User: The target is ICEBs1 excisionase, from bacteria.

Target sequence: MKGIFMNAKDVQDFLDVSRTTAYQIINDMNQDLLKLGYRVQRGKVNREYFMEKYCYKPTNAKEV

Starting nanobody, numbered sequentially along the chain: EVQLVESGGGLVQPGRSLTLSCAASGFTVSDYLMTWYRQAPGKQRELVAFIASDFIFYADSVKGRFTISRDNAKNSIYLQMNSLRPEDTALYYCAATKFYADDDDSFVRYWGQGTQVTVSS

In silico complex, binder last:
Amino acid sequence: MKGIFMNAKDVQDFLDVSRTTAYQIINDMNQDLLKLGYRVQRGKVNREYFMEKYCYKPTNAKEV
Amino acid sequence: EVQLVESGGGLVQPGRSLTLSCAASGFTVSDYLMTWYRQAPGKQRELVAFIASDFIFYADSVKGRFTISRDNAKNSIYLQMNSLRPEDTALYYCAATKFYADDDDSFVRYWGQGTQVTVSS
């Protein structure tokens, strides 16, 4: 099971970006979360929020 | 068959503009994270911009000068590049990434072949 948060390395692998760019992306997303009243962790981003904003909504395709 | 075909590159003078296009076939662009990357000779590939369903990101080096957009009717994305600088010289290519929320965080990514942008006097 993947953790609740993505770190910079996870974002680097996910988007094929440099470490510096990964931190910029994480910071941008966390600024959005802060404006909505959520707590954030420095240098990490909520995995479900990341997936909701960047990706197709999940399906349980492995079970089919 | 999945394909991404970039176009619109060329040789331009500093300060001028270009519009790059990335036409997709075999999938719907609105279902994917669509990204522009660039790579200059001797340098590592870098992300330029991406567009998802309701989020856009720009690298700091291009913020304010480049605009990414999506046209679902043409199944294409675009990169409007204004105020071009010699440092923007690179092979520009698009990619499409689809993510699956499974236990492995699997994804699939497709790459285009690229279009050359050269900014020189």

Reply: All structures and binding changes here are computed predictions, not laboratory measurements.

User: What do D31W in the binder's CDR1 and T97I in its CDR3 do?

Reply: Predicted binding is stronger, and this design becomes the running best. The start has no reliable docking position, but now binder Trp31 lies against target Tyr56, Lys57 and Thr59, and binder Ile97 meets target Phe14 and Leu15. Trading small polar side chains for hydrophobic ones probably helps cover these surfaces, though neither substitution can be credited alone.

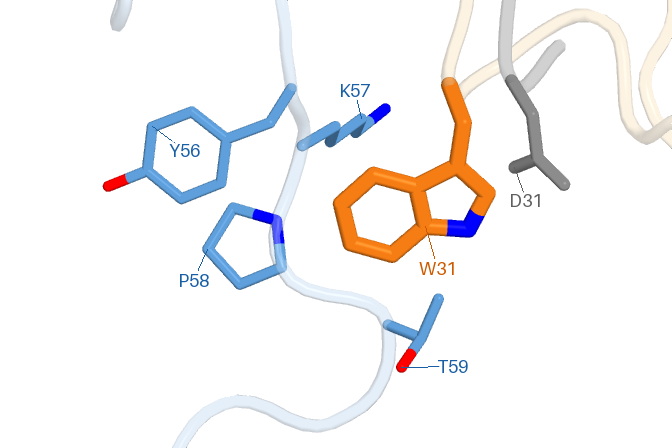
D31W beside target Tyr56, Lys57 and Thr59, with the old side chain gray, the new one orange and target residues blue. In every panel, a dashed line is a polar contact in that particular model; a bond that most other predictions lack is treated as absent in the text.

User: What about A52D in CDR2 with F99L in CDR3?

Reply: The pair is predicted to be harmful and is dropped. In the running best, binder Ala52 touches target Tyr54, and binder Phe99 sits among target Met6, Phe14, Met51 and Cys55. The variant cannot be placed with confidence. A charge beside the tyrosine ring, less bulk in the hydrophobic patch, or both could be responsible.

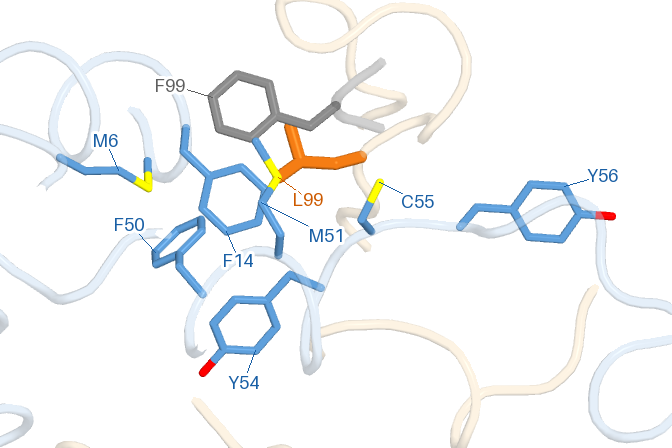
F99L with target Met6, Phe14, Met51 and Cys55.

User: How do Y32F, F50M and F99W, one in each CDR, fare?

Reply: They are computed to be unfavorable, so the running best stays. Binder position 32 loses a marginal contact with target Tyr54. Binder Met50 keeps target Leu15 and Tyr54 but loses Ile25, while binder Trp99 loses target Met6. Poorer hydrophobic packing is a plausible cause, but the three effects cannot be separated.

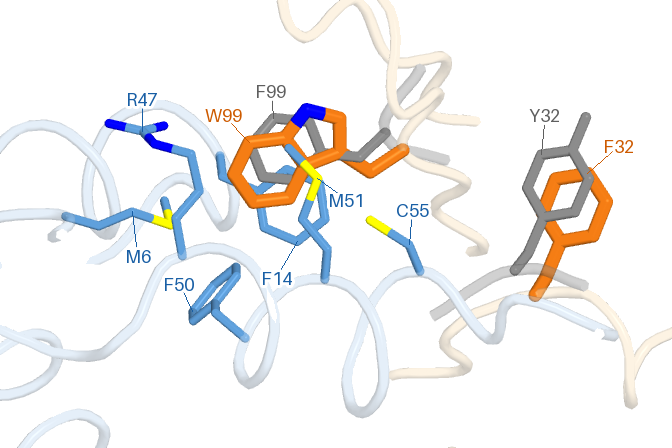
F99W and Y32F, shown with target Met6, Phe14, Met51 and Cys55.

User: And A52Y by itself?

Reply: Predicted binding is much weaker, and Ala52 is retained. Its methyl group rests against target Tyr54, whereas the tyrosine variant has no dependable binding arrangement. This suggests there is too little room here for a large ring.

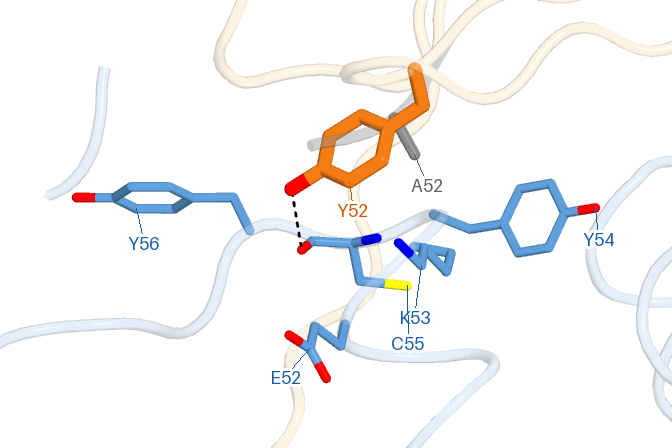
A52Y near target Lys53, Tyr54 and Cys55.

User: What if A52Y comes with D54E, also in CDR2, and F99L?

Reply: This combination is computed to be unfavorable and is not kept. Binder Asp54 forms a salt bridge with target Lys53 in the running best. Glutamate preserves the charge, but the variant's placement is too uncertain to tell whether the bridge survives. Since A52Y alone is predicted to be harmful, this says little about its companions.

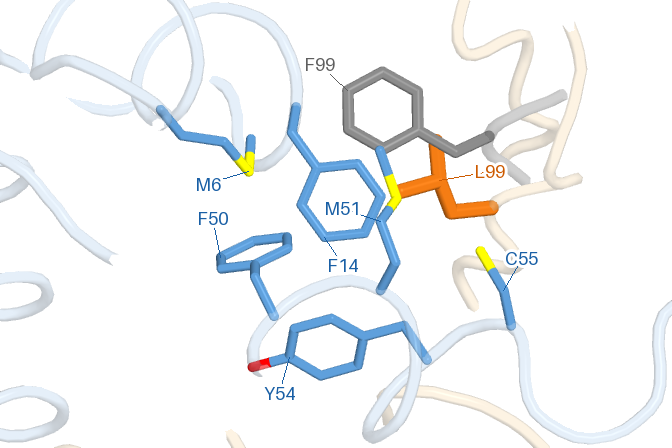
F99L alongside target Phe14, Phe50, Met51 and Cys55.

User: What happens with L33I in CDR1, S53N in CDR2 and R109H in CDR3?

Reply: Together they are predicted to be helpful, and all three carry forward. Binder Leu33 touched target Phe14, Leu15 and Tyr54, while Ile33 touches only Phe14. Binder Asn53 hydrogen-bonds to the backbone of target Lys53, replacing a bond between backbones. Binder His109 keeps arginine's bond to the backbone of target Phe14 but loses the one to Asp13.

Elsewhere, binder Phe50 trades target Tyr54 for Met29, binder Asp105 reaches target Arg47, and binder Asp54 loses its salt bridge. These mixed changes do not clearly explain the gain.

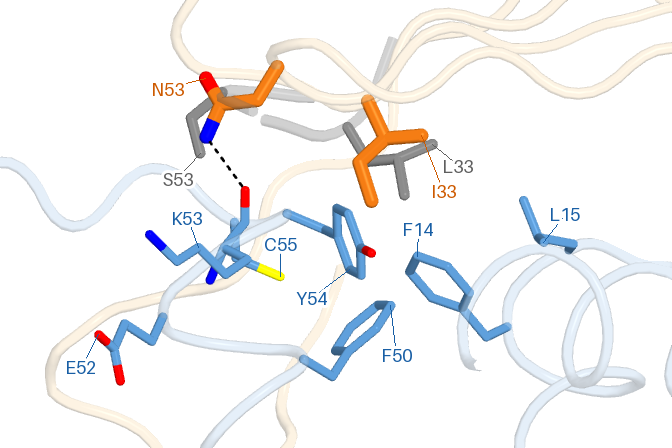
L33I and S53N with target Phe14, Leu15, Lys53 and Tyr54.

User: How does a design with W31D, I33L and F99W compare?

Reply: Its predicted binding is far weaker, so it is set aside. The binder shifts on the target. Binder Trp31 lay against target Tyr56 and Glu63, but Asp31 only grazes Tyr56. Binder Phe99 met target Phe14, Phe50, Met51 and Cys55, of which Trp99 keeps only Met51. Binder position 33 swaps target Phe14 for Leu15 and Tyr54. Lost packing at 31 and 99 may both contribute.

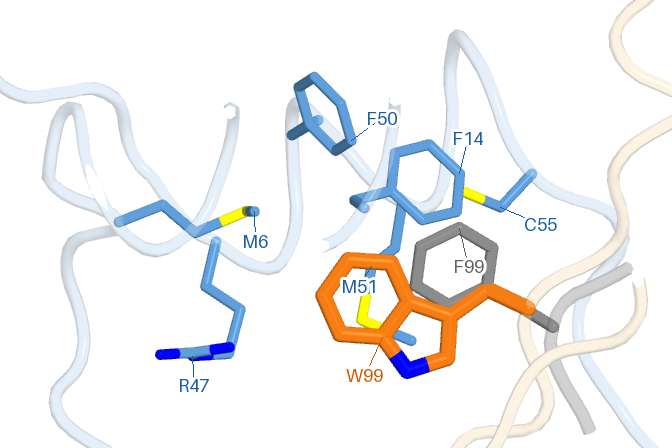
F99W with target Phe14, Phe50, Met51 and Cys55.

User: What about F55W and F57V in CDR2?

Reply: They are computed to be strongly unfavorable, and both phenylalanines stay. Binder Phe55 covers target Asp28, Met29, Asp32 and Tyr54, and binder Phe57 lies along a target helix at Thr21, Gln24, Ile25 and Asp28. Enlarging one ring and removing the other leaves no convincing docked structure, perhaps because the fit along that helix is spoiled.

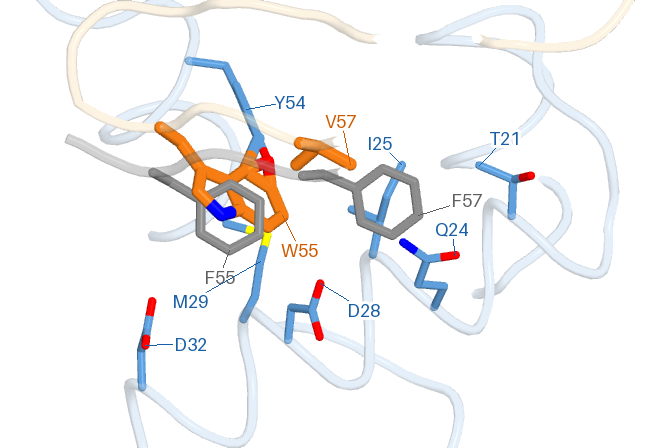
F55W and F57V with target Gln24, Ile25, Asp28, Met29 and Tyr54.

User: And T35R in CDR1 together with F55V?

Reply: This pair is predicted to be very harmful and is discarded. Binder Thr35 only brushes target Leu15 in the running best, and the variant has no trustworthy placement. Arginine may push a long, charged side chain toward that leucine, while valine probably cannot span the surface under binder Phe55. Either could account for the loss.

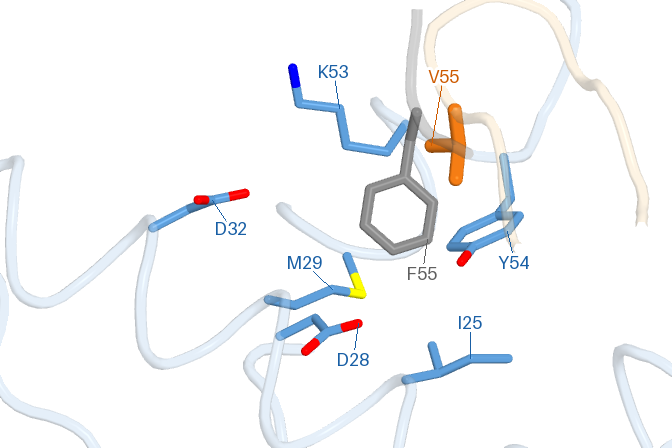
F55V beside target Asp28, Met29, Asp32 and Tyr54.

User: What does F57V do alone?

Reply: It makes predicted binding much weaker, so Phe57 remains. Without that ring across target Thr21, Gln24, Ile25 and Asp28, the binder no longer docks reliably. A short, branched valine presumably cannot reach across successive turns of the helix.

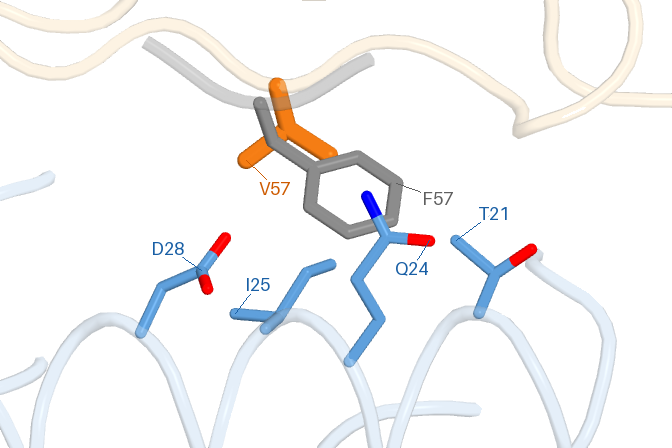
F57V with target Thr21, Gln24, Ile25 and Asp28.

User: How about I33V?

Reply: The substitution is computed to be highly unfavorable and is not adopted. Binder Val33 still touches target Phe14 and adds Cys55, but binder Phe99 loses target Phe50, and binder Asp105 loses target Arg47. The smaller side chain may disturb neighboring packing, though the contacts hardly explain so large a drop.

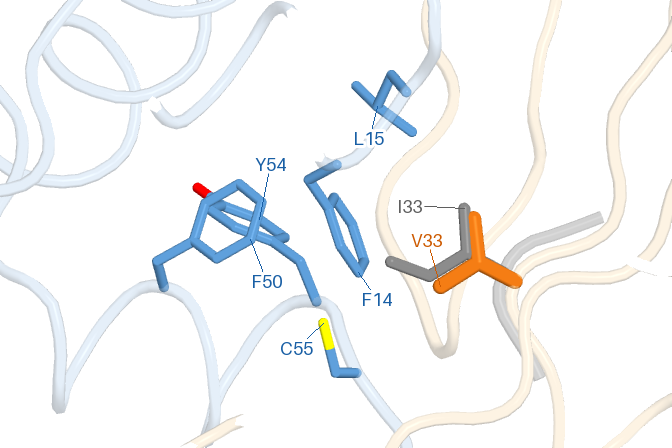
I33V near target Phe14, Phe50 and Cys55.

User: And I33F?

Reply: Predicted binding is stronger, making this the running best. Where isoleucine reached only target Phe14, binder Phe33 also meets target Met29, Phe50 and Tyr54. The ring appears to fill a largely aromatic hollow, which may outweigh the lost contacts of binder Ala52 with target Tyr54 and binder Asp105 with target Arg47.

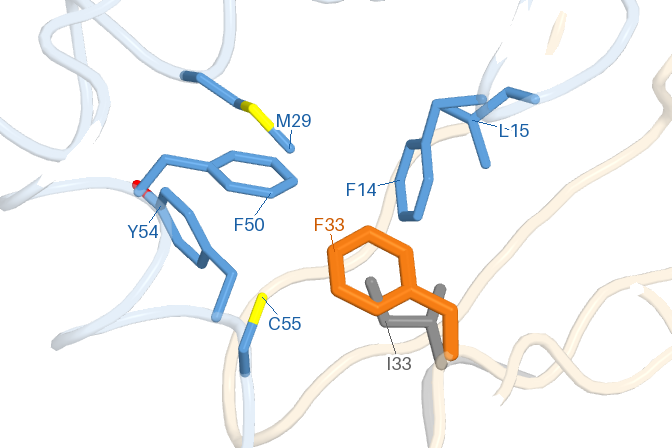
I33F with target Phe14, Met29, Phe50 and Tyr54.

User: What comes of combining Y32W, F57I and I97L?

Reply: The set is predicted to be very harmful, leaving the running best unchanged. Binder position 32 makes no consistent contact before or after. Binder Ile57 keeps only target Asp28, losing Thr21, Gln24 and Ile25, and binder Leu97 keeps target Phe14 but loses Leu15. Reduced helix coverage would agree with the F57V result, although F57I is not isolated here.

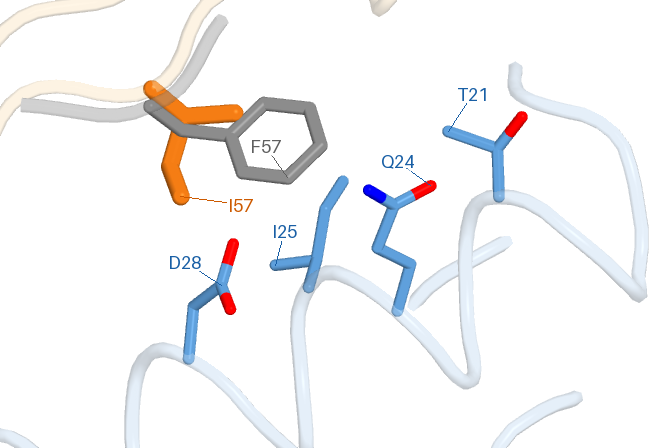
F57I beside target Thr21, Gln24, Ile25 and Asp28.

User: What about H109R, which restores the starting residue?

Reply: It is computed to be favorable and joins the running best. Binder His109 hydrogen-bonds to the backbone of target Phe14, whereas Arg109 bonds to the backbones of both Asp13 and Phe14. Arginine's reach and multiple donors probably suit the carbonyls at this helix end, even though binder Asp105 now sits near the similarly charged target Asp10. The earlier gain may therefore have come despite R109H.

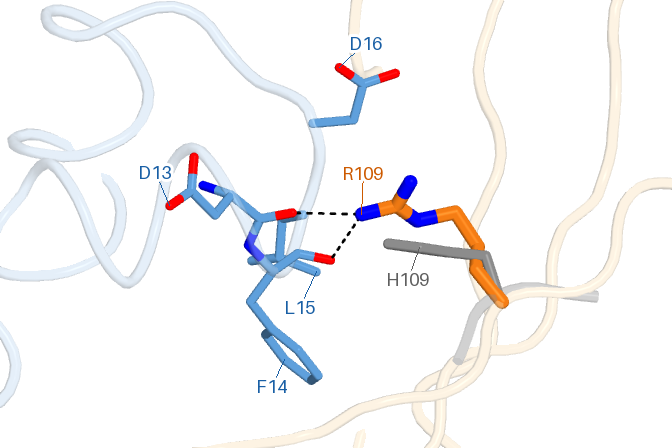
H109R with target Asp13, Phe14, Leu15 and Asp16.

User: How does F33V fare?

Reply: Predicted binding is far weaker, and Phe33 is kept. In the running best its ring touches target Phe14, Phe50 and Tyr54, but valine reaches only Phe14. Binder Phe55 also loses target Asp32. Together with I33V, this suggests valine is too small for the space.

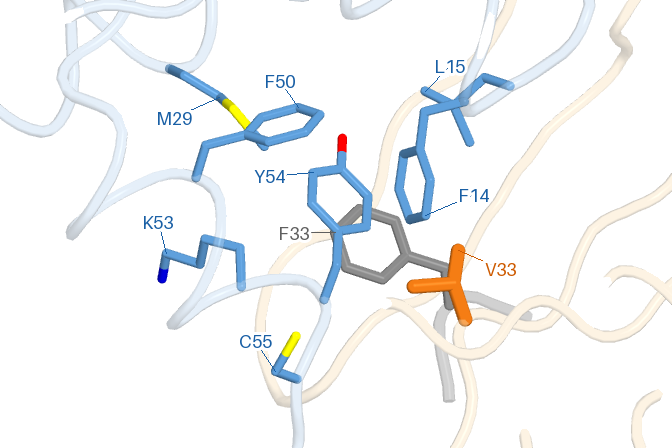
F33V alongside target Phe14, Phe50 and Tyr54.

User: And F57W?

Reply: It is predicted to be harmless, with no clear gain, so Phe57 stays. Binder Trp57 still covers target Thr21, Ile25 and Asp28 and adds a hydrogen bond to Asp28. However, target Gln24 loses both its ring contact and its hydrogen bond with binder Asp60. These changes may roughly cancel.

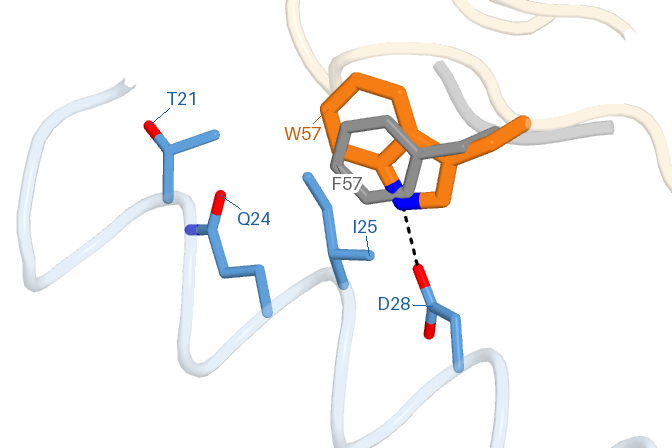
F57W with target Thr21, Gln24, Ile25 and Asp28.

User: What do W31A, N53V and F99T do together?

Reply: They are computed to be strongly unfavorable and are not carried forward. Binder Trp31 hydrogen-bonds to target Tyr56 and lies against Tyr56, Glu63 and Val64, while Ala31 makes no lasting contact. Binder Val53 touches target Tyr54 and bonds with its backbone in place of Lys53's. Binder Thr99 gains a backbone hydrogen bond to target Tyr56 but loses Met6, Phe50 and Met51. Removing two aromatic side chains probably costs more than the new contacts return, though each one's share is unknown.

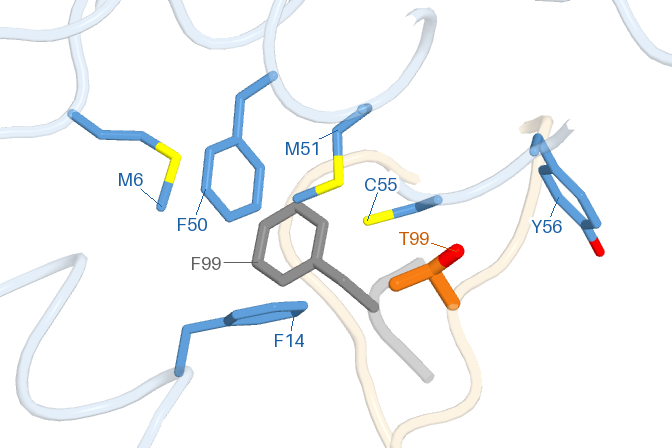
F99T with target Met6, Phe14, Phe50, Met51 and Tyr56.

User: Which design is best overall?

Reply: It is the one carrying D31W, L33F, S53N and T97I relative to the start. Its predicted binding is much stronger than the start's, and its interface is modelled with confidence.

Its sequence: EVQLVESGGGLVQPGRSLTLSCAASGFTVSWYFMTWYRQAPGKQRELVAFIANDFIFYADSVKGRFTISRDNAKNSIYLQMNSLRPEDTALYYCAAIKFYADDDDSFVRYWGQGTQVTVSS

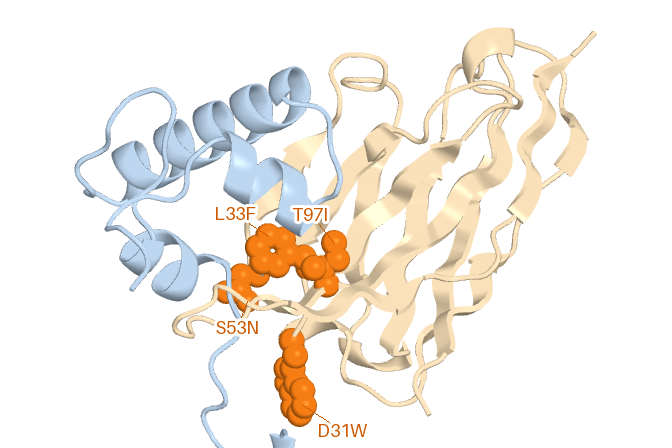
The whole final complex, with the target pale blue, the binder pale orange and side chains that differ from the start as orange spheres.

User: What does this target want from a binder?

Reply: The predictions favor broad aromatic and hydrophobic coverage. Binder Phe33, Ile97, Phe99 and Phe107 gather around target Phe14, while binder Phe50, Phe55 and Phe57 cover the helix bearing target Ile25 and Met29. Binder Trp31 extends the interface to target Tyr56. Single substitutions support phenylalanine at binder position 33 and either phenylalanine or tryptophan at 57. Support for Trp31, Phe50, Phe55, Ile97 and Phe99 comes from contacts and combined substitutions, and Phe107 is never varied.

Among polar contacts, the predictions prefer arginine to histidine at binder position 109, facing the backbone of target Asp13 and Phe14. Binder Asn53 bonds to the backbone of target Lys53, and binder Arg45 and Asp105 form salt bridges with target Asp16 and Arg47 respectively, though their individual value is untested.

The predictions disfavor valine at binder positions 33 and 57, and tyrosine in place of the small Ala52. Every design that replaces binder Trp31, Phe55 or Phe99 also has weaker predicted binding, although each carries other substitutions too.